Antibody mutants against ferredoxin Fdx8

An isoleucine set between cysteines in a surface loop marks the site where this antibody Fv is modelled on its target, ferredoxin Fdx8 from Sorangium cellulosum. All structures and effects on binding described here are computed, with none measured in the laboratory.

Target sequence: MAYVIAEPCVATCDTACVPVCPVDCIHGPLAADEISRIPEGERKTRLAGLQLYIDPESCICCGACENECPVGAIFDEDELPAEWQRYREINARFFDDRAKERAPEET

Starting design: VH: QVQLVQSGAEVKKPGASVKVSCKASGYTSTTHIMNWVRQATGQGLEWMGWINPKKGKTGYAQKFQGRVTMTRNTSISTAYMELSSLRSEDTAVYYCARFRLHGSILYMDYWGQGTTVTVSS VL: QSVLTQPPSVSAAPGQKVTISCSGSSSNIGANGVSWYQQLPGTAPKLLIYDNNRRSSGIPDRFSGSKSGTSATLGITGLQTGDEADYYCGTLMKSPGLTGVFGGGTKLTVL

Folding the sequences together gives this model.
Amino acid sequence: MAYVIAEPCVATCDTACVPVCPVDCIHGPLAADEISRIPEGERKTRLAGLQLYIDPESCICCGACENECPVGAIFDEDELPAEWQRYREINARFFDDRAKERAPEET
Amino acid sequence: QVQLVQSGAEVKKPGASVKVSCKASGYTSTTHIMNWVRQATGQGLEWMGWINPKKGKTGYAQKFQGRVTMTRNTSISTAYMELSSLRSEDTAVYYCARFRLHGSILYMDYWGQGTTVTVSS
Amino acid sequence: QSVLTQPPSVSAAPGQKVTISCSGSSSNIGANGVSWYQQLPGTAPKLLIYDNNRRSSGIPDRFSGSKSGTSATLGITGLQTGDEADYYCGTLMKSPGLTGVFGGGTKLTVL
């Protein structure tokens, strides 16, 4: 169970959703502050094919991120449109690849 | 007036299970995550896990994985914590505590009165 | 054994000031806001401070909090005998998902 970032985020990456996540589970291929600094005229080129992703293991389903997305890209997975169902796996796989590279964390 | 009212004291034998309830009032129970925290006599607070009552999603502290189950009944605004395979070390007061989300920050703003569980050896 | 380290006890006379420390790491206090809870004898914990230094509603300003790096401090001025309690710091782990952690607790005695 998680929220999912879907197709309207691709090449947009507004990042308003990032600071509102209480468990910091929203990430992308670039740091959010780096994305926010991209000049408006360069954004389509620099962000082509890129999106932000929600980690389904970390997500607590609070819904704060959905309310902040200006392009309506974020959905409760139970409300994800049929044409965007593939984004469930797309979000999850981003973190699966990162998990292979992480060192063990202290608790 | 936010209030969390827990079920009464329990006495159990080793190997049994216990299920503690936490009834919420004064707010819409599905809007806040519920934590469970325990405290053995003379000891500190130990976080056990959480449940999102809207979706039923849970997360458990590693120590309790496989022994704890957290559930809810949204129609009566009640959260539950069940601990199985009880041992004498599980003798403690068990608290429910509500997470408040404010400006991306989570903290436990209201606590139930506690439920004493005694596991006799 | 607590992930966050607090002194087991502190004491001071009525009217004095006391501080209670909470030491953690970059994977908890260094990454997340700190909360402080007061537990009066025989009662449930009560929120005092959240997000390092913000007082919960109804908490007098003689209670204060701060955070520096991987450590947090609860300050109490104008001590009263009614402040005799156990005090716990709490925060979240920097890790996948939601994981709460508490300090071991500090018993405050007002002499």

Antibody residues are marked VH or VL, and unmarked residues belong to the target. Numbering runs sequentially along each chain.

At the start, VH Ile33, VH Trp50 and VL Leu98 gather around that isoleucine, Ile60, while VH Leu101 and VH Leu106 rest against Pro22. Each mutant is made from the working design, the best so far, and compared with it.

1. VH Lys55 lies against Cys61 and forms salt bridges with Asp76 and Asp78. VH Lys57 hydrogen-bonds to the backbone of Met1, Pro56 and Cys59, and VH Ser104 to that of Pro19. What happens with VH Lys55Gly, VH Lys57Val and VH Ser104Trp together? The result is a large predicted loss, and the starting design stays. The antibody cannot be placed reliably, so its new contacts are unknown. Lost polar bonds or added bulk could be responsible.

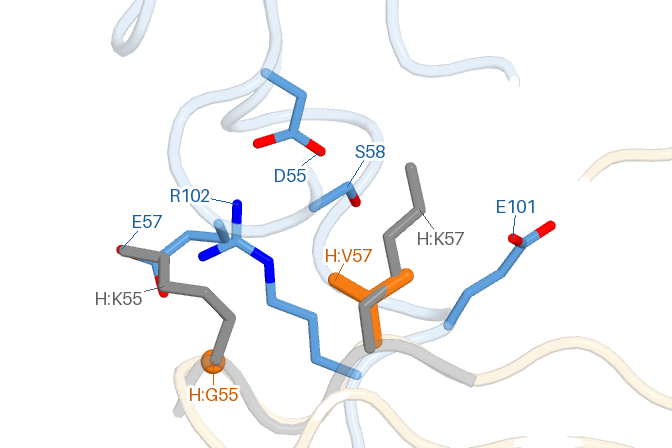
VH Lys57Val and VH Lys55Gly, with the old binder laid onto the new pose, showing old side chains in gray, new ones in orange and target Asp55, Glu57, Ser58, Glu101 and Arg102 in blue. Here and below, any dashes link polar atoms that lie close in one sampled model; only those that persist from model to model count as bonds in the text.

2. VL Ser95, in CDR-L3, has no lasting contact with the target. How does VL Ser95Tyr fare? It comes out ahead in the prediction and becomes the working design. The tyrosine lies against Asp24, Cys25, His27, Asp55 and Ser58 and hydrogen-bonds to Asp55. Its ring probably spans a gap that serine cannot, while its hydroxyl suits the polar surroundings.

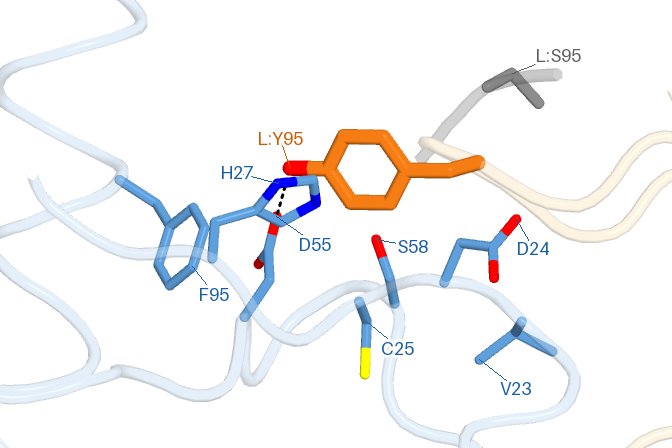
VL Ser95Tyr with target Val23, Asp24, Cys25, His27, Asp55, Ser58 and Phe95.

3. VH Lys55 pairs with Asp76 and Asp78, VH Ser104 meets Pro19 and Val20, and VL Tyr95 covers the patch around Asp55. What follows from combining VH Lys55His, VH Ser104Gly and VL Tyr95Leu? A predicted loss follows, and the mutant is dropped. Histidine offers hydrogen bonds in place of the salt bridges, glycine only grazes the target, and leucine finds no stable contact. VH Lys54 gains a salt bridge to Asp76, apparently too little to compensate.

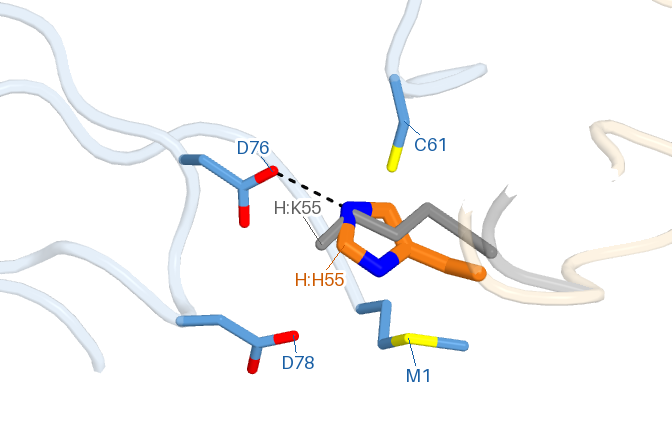
VH Lys55His with target Met1, Cys61, Asp76 and Asp78.

4. VH Ile33, in CDR-H1, presses on Ile60, and VL Tyr95 bonds to Asp55. Where do VH Ile33Val and VL Tyr95Ile leave the design? It comes out far behind in the prediction. The shorter valine hardly reaches Ile60, and the new isoleucine only brushes Val23. VH Asn52 loses its hydrogen bond to the Cys61 backbone, though VL Lys94 gains a salt bridge to Asp24. Poorer packing at either mutated position could account for the loss.

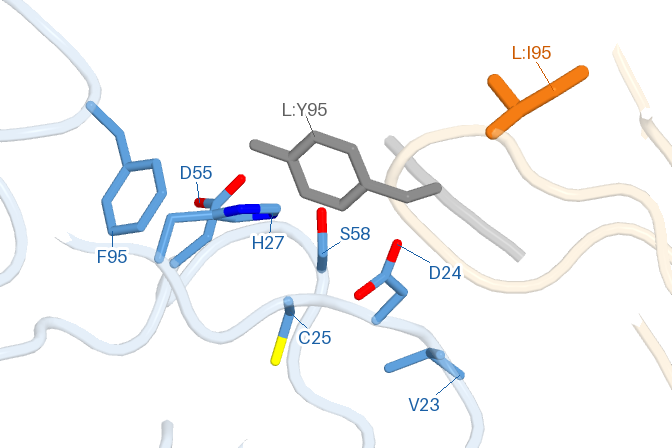
VL Tyr95Ile with target Val23, Asp24, Cys25, His27, Asp55, Ser58 and Phe95.

5. VL Leu98 rests on Val23, while VH Lys55 and VL Tyr95 engage their aspartates. What do VH Lys55His, VL Tyr95Leu and VL Leu98Val do together? They bring a large predicted loss, with no pose reliable enough to read contacts from. Weakening several attachment points at once is a plausible cause, but the share of each mutation is unknown.

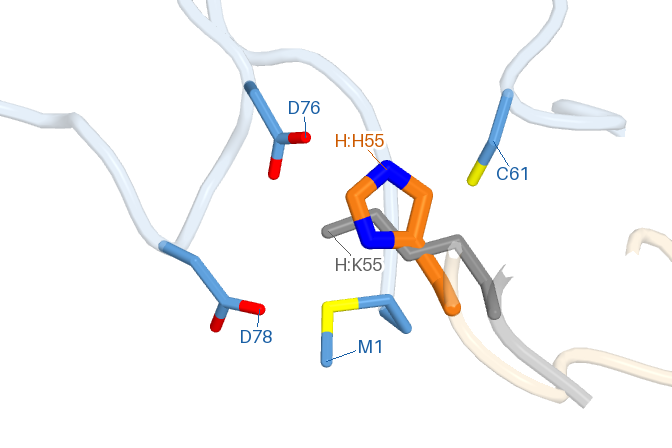
VH Lys55His with target Met1, Cys61, Asp76 and Asp78.

6. VH Ser104, in CDR-H3, hydrogen-bonds to the Pro19 backbone and touches Val20, both in a helix. What is the effect of VH Ser104Gly alone? The prediction is essentially unchanged, and the working design keeps serine. Glycine makes only glancing contact with Pro19, Val20, Cys21 and Pro22. The serine's hydrogen bond seems to add little, perhaps because water can satisfy the same groups.

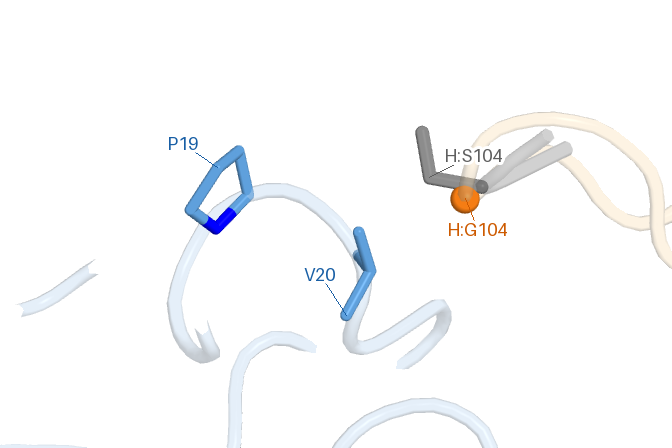
VH Ser104Gly with target Pro19 and Val20.

7. VH Lys57, in CDR-H2, donates hydrogen bonds to the backbone of Met1, Pro56 and Cys59. How does VH Lys57Arg compare? It falls far behind in the prediction. Arginine keeps those partners, adds the Glu57 backbone and leans on Met1. Elsewhere, VL Tyr95 gains contact with Phe95 and VH Lys55 loses contact with Cys61. These contacts do not explain so large a loss. Possibly the broad guanidinium group fits poorly among carbonyls that suit lysine's compact tip.

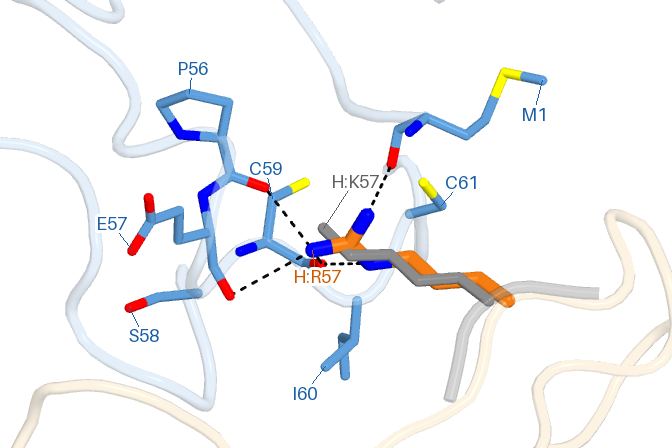
VH Lys57Arg with target Met1, Pro56, Glu57, Ser58, Cys59, Ile60 and Cys61.

8. Neither VH Pro53 nor VL Met93 touches the target consistently, whereas VH Ser104 meets Pro19 and Val20. What comes of VH Pro53Val, VH Ser104Gly and VL Met93Ile? They give a predicted gain, and all three enter the working design. Valine and isoleucine make no regular contact, and glycine skims the stretch from Pro19 to Pro22, so the contacts offer no explanation. Since the glycine alone is neutral, one or both of the others may help by adjusting loop shape.

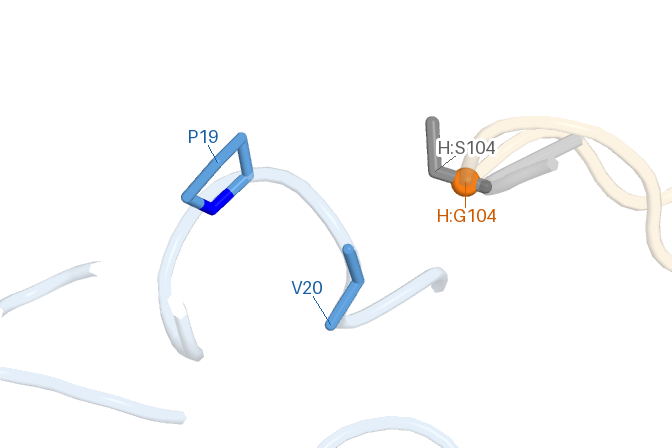
VH Ser104Gly with target Pro19 and Val20.

9. VH Thr31, in CDR-H1, just brushes Cys62. What does VH Thr31Met do? The mutant comes out level in the prediction and is not kept. Methionine touches Cys62 just as lightly, which suggests that a longer, more hydrophobic side chain finds little to cover at this edge.

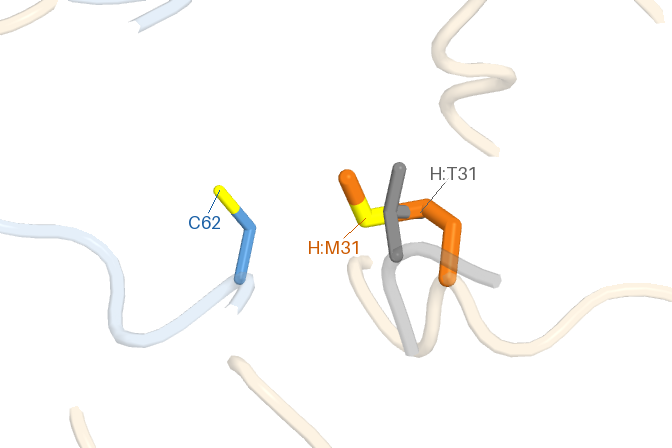
VH Thr31Met with target Cys62.

10. Its neighbour VH Thr30 also grazes Cys62. How does VH Thr30Glu turn out? There is no clear predicted gain or loss, so threonine stays. Glutamate keeps the same faint contact. Its charge probably faces solvent, where it would matter little even against an acidic target.

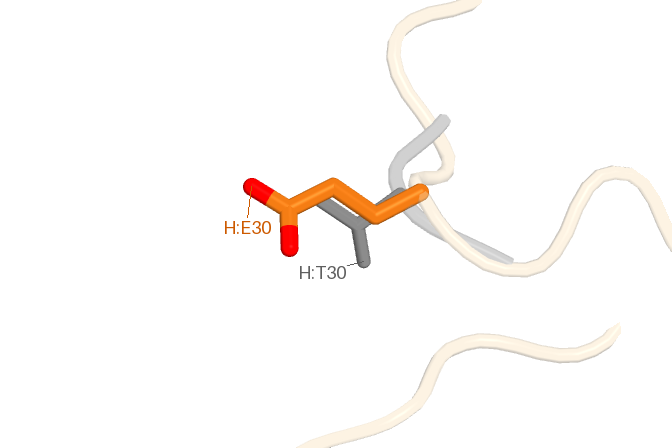
VH Thr30Glu, with no target residue close enough to be drawn.

11. VH Lys55, in CDR-H2, lies along Cys61 and forms salt bridges with Asp76 and Asp78. What happens with VH Lys55His by itself? It comes out behind in the prediction. Histidine touches Met1 and Cys61 and hydrogen-bonds to Asp76, but the salt bridges are gone, and VH Lys57 no longer rests against Met1. Shorter and mostly uncharged, histidine is probably a poorer partner for these aspartates.

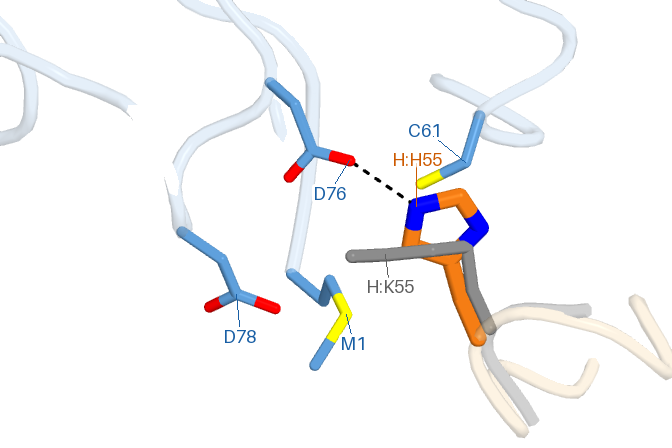
VH Lys55His with target Met1, Cys61, Asp76 and Asp78.

12. VL Tyr95 covers Asp24, Cys25, His27 and Ser58 and bonds to Asp55. What does VL Tyr95Leu give on its own? It gives a predicted loss. Leucine only skims Val23, Asp24, Ser58 and Glu105, while VL Lys94 picks up a salt bridge to Asp24. Hydrophobic bulk apparently cannot replace the reach, flat ring and hydroxyl of tyrosine.

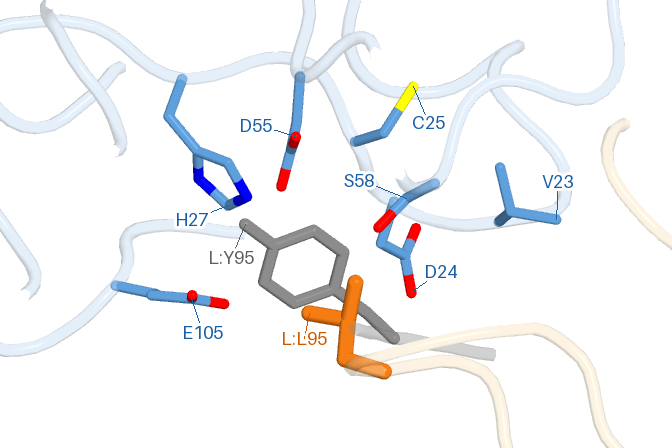
VL Tyr95Leu with target Val23, Asp24, Cys25, His27, Asp55, Ser58 and Glu105.

13. The backbone of VL Pro96 hydrogen-bonds to Ser58. How does the design respond to VL Pro96Tyr? It probably comes out behind in the prediction, and proline is retained. The new tyrosine bonds instead to the backbone of Glu106, near the target's C-terminus. VL Ser27 and VL Tyr95 also reach Glu106, and VL Lys94 pairs with Asp24. However, VL Tyr95 loses its packing against Asp24 and Cys25, and VL Lys94 leaves Val23. Proline may hold CDR-L3 in a shape that seats its neighbours.

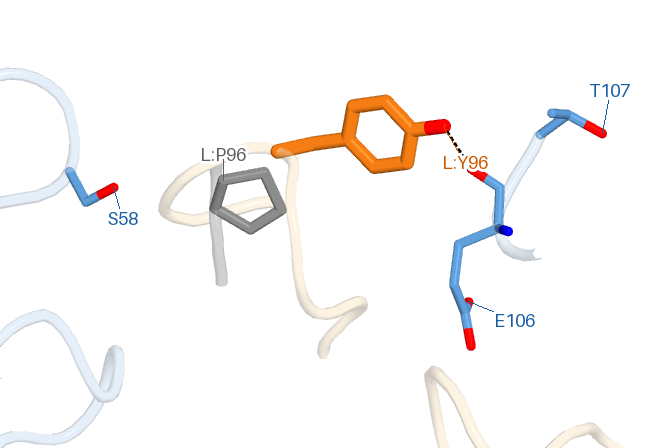
VL Pro96Tyr with target Ser58, Glu106 and Thr107.

14. VL Arg55, in CDR-L2, has no regular target contact, while VL Tyr95 sits against the patch around His27 and Asp55. What results from VL Arg55Pro with VL Tyr95Leu? The pair brings a predicted loss. Neither new residue settles on the target, and VL Pro96 loses its bond to Ser58, although VH Lys57 gains packing against Cys59 and VL Lys94 pairs with Asp24. The leucine is unfavorable alone, so it may be explanation enough.

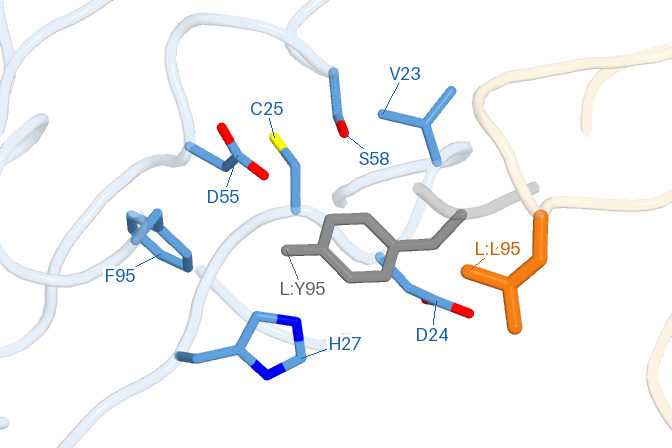
VL Tyr95Leu with target Val23, Asp24, Cys25, His27, Asp55, Ser58 and Phe95.

15. The side chain of VL Tyr95 meets Asp24, Cys25, His27, Asp55 and Ser58. Where does VL Tyr95Gly stand? It comes out far behind in the prediction. Glycine makes only faint contact with Ser58 and Arg102. VL Lys94 slips off Val23 and VL Pro96 loses its Ser58 bond, while VH Lys57 gains packing against Cys59. Removing the side chain likely both uncovers the patch and loosens the loop.

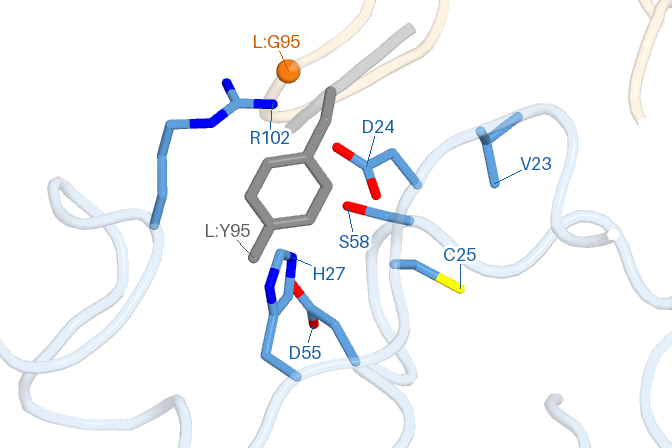
VL Tyr95Gly with target Val23, Asp24, Cys25, His27, Asp55, Ser58 and Arg102.

16. VL Gly33, in CDR-L1, makes no consistent contact, and VL Gly97, in CDR-L3, lightly touches Ser58. What do VL Gly33Ala and VL Gly97Arg bring? They yield a slight predicted gain, and both are carried forward. Neither new side chain holds on to the target. VL Lys94 gains a salt bridge to Asp24, but that also appears in mutants that fall behind. Stiffer loops or extra positive charge near an acidic target might help, and neither mutation can be credited alone.

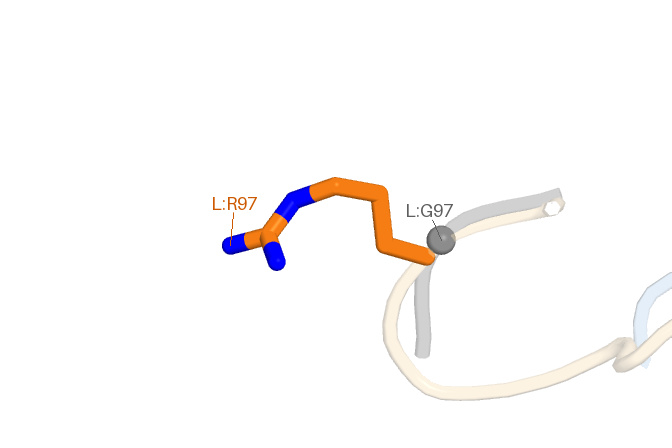
VL Gly97Arg, with no target residue close enough to be drawn.

Mutant 16 is the best design overall and comes out far ahead of the start in the prediction. It carries VH Pro53Val, VH Ser104Gly, VL Gly33Ala, VL Met93Ile, VL Ser95Tyr and VL Gly97Arg.

Final design: VH: QVQLVQSGAEVKKPGASVKVSCKASGYTSTTHIMNWVRQATGQGLEWMGWINVKKGKTGYAQKFQGRVTMTRNTSISTAYMELSSLRSEDTAVYYCARFRLHGGILYMDYWGQGTTVTVSS VL: QSVLTQPPSVSAAPGQKVTISCSGSSSNIGANAVSWYQQLPGTAPKLLIYDNNRRSSGIPDRFSGSKSGTSATLGITGLQTGDEADYYCGTLIKYPRLTGVFGGGTKLTVL

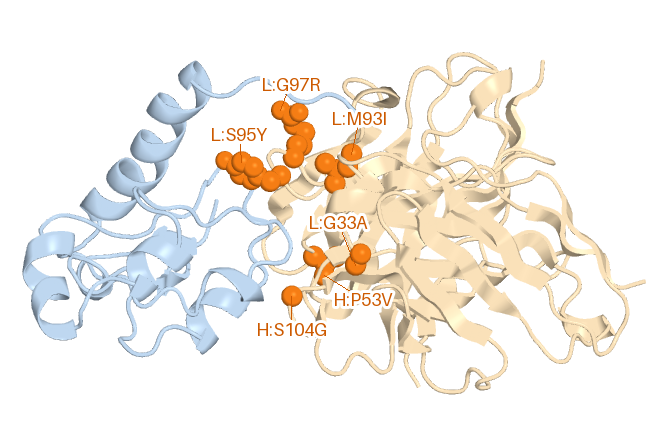
The whole final complex, with the target in pale blue, the binder in pale orange and the side chains that differ from the start as orange spheres.

Against this target, the predictions favor hydrophobic packing bordered by well-fitted polar groups. In the final model, VH Ile33 and VH Trp50 cover Ile60, VH Leu101 and VH Leu106 cover Pro22, and VL Leu98 covers Val23. VH Asn52 bonds to the backbone of Ile60 and Cys61, and VL Lys94 pairs with Asp24. None of these antibody residues is mutated alone, so their individual worth is uncertain.

The clearest predicted preferences are for tyrosine at VL 95, to cover the patch around Asp55, lysine at VH 55, to pair with Asp76 and Asp78, and lysine at VH 57, to meet the backbone of Met1, Pro56 and Cys59. Proline is probably preferred at VL 96, while VH 30, VH 31 and VH 104 tolerate the mutations tried. The predictions argue against aliphatic residues or glycine at VL 95, histidine at VH 55, and arginine at VH 57, where keeping the positive charge is not enough.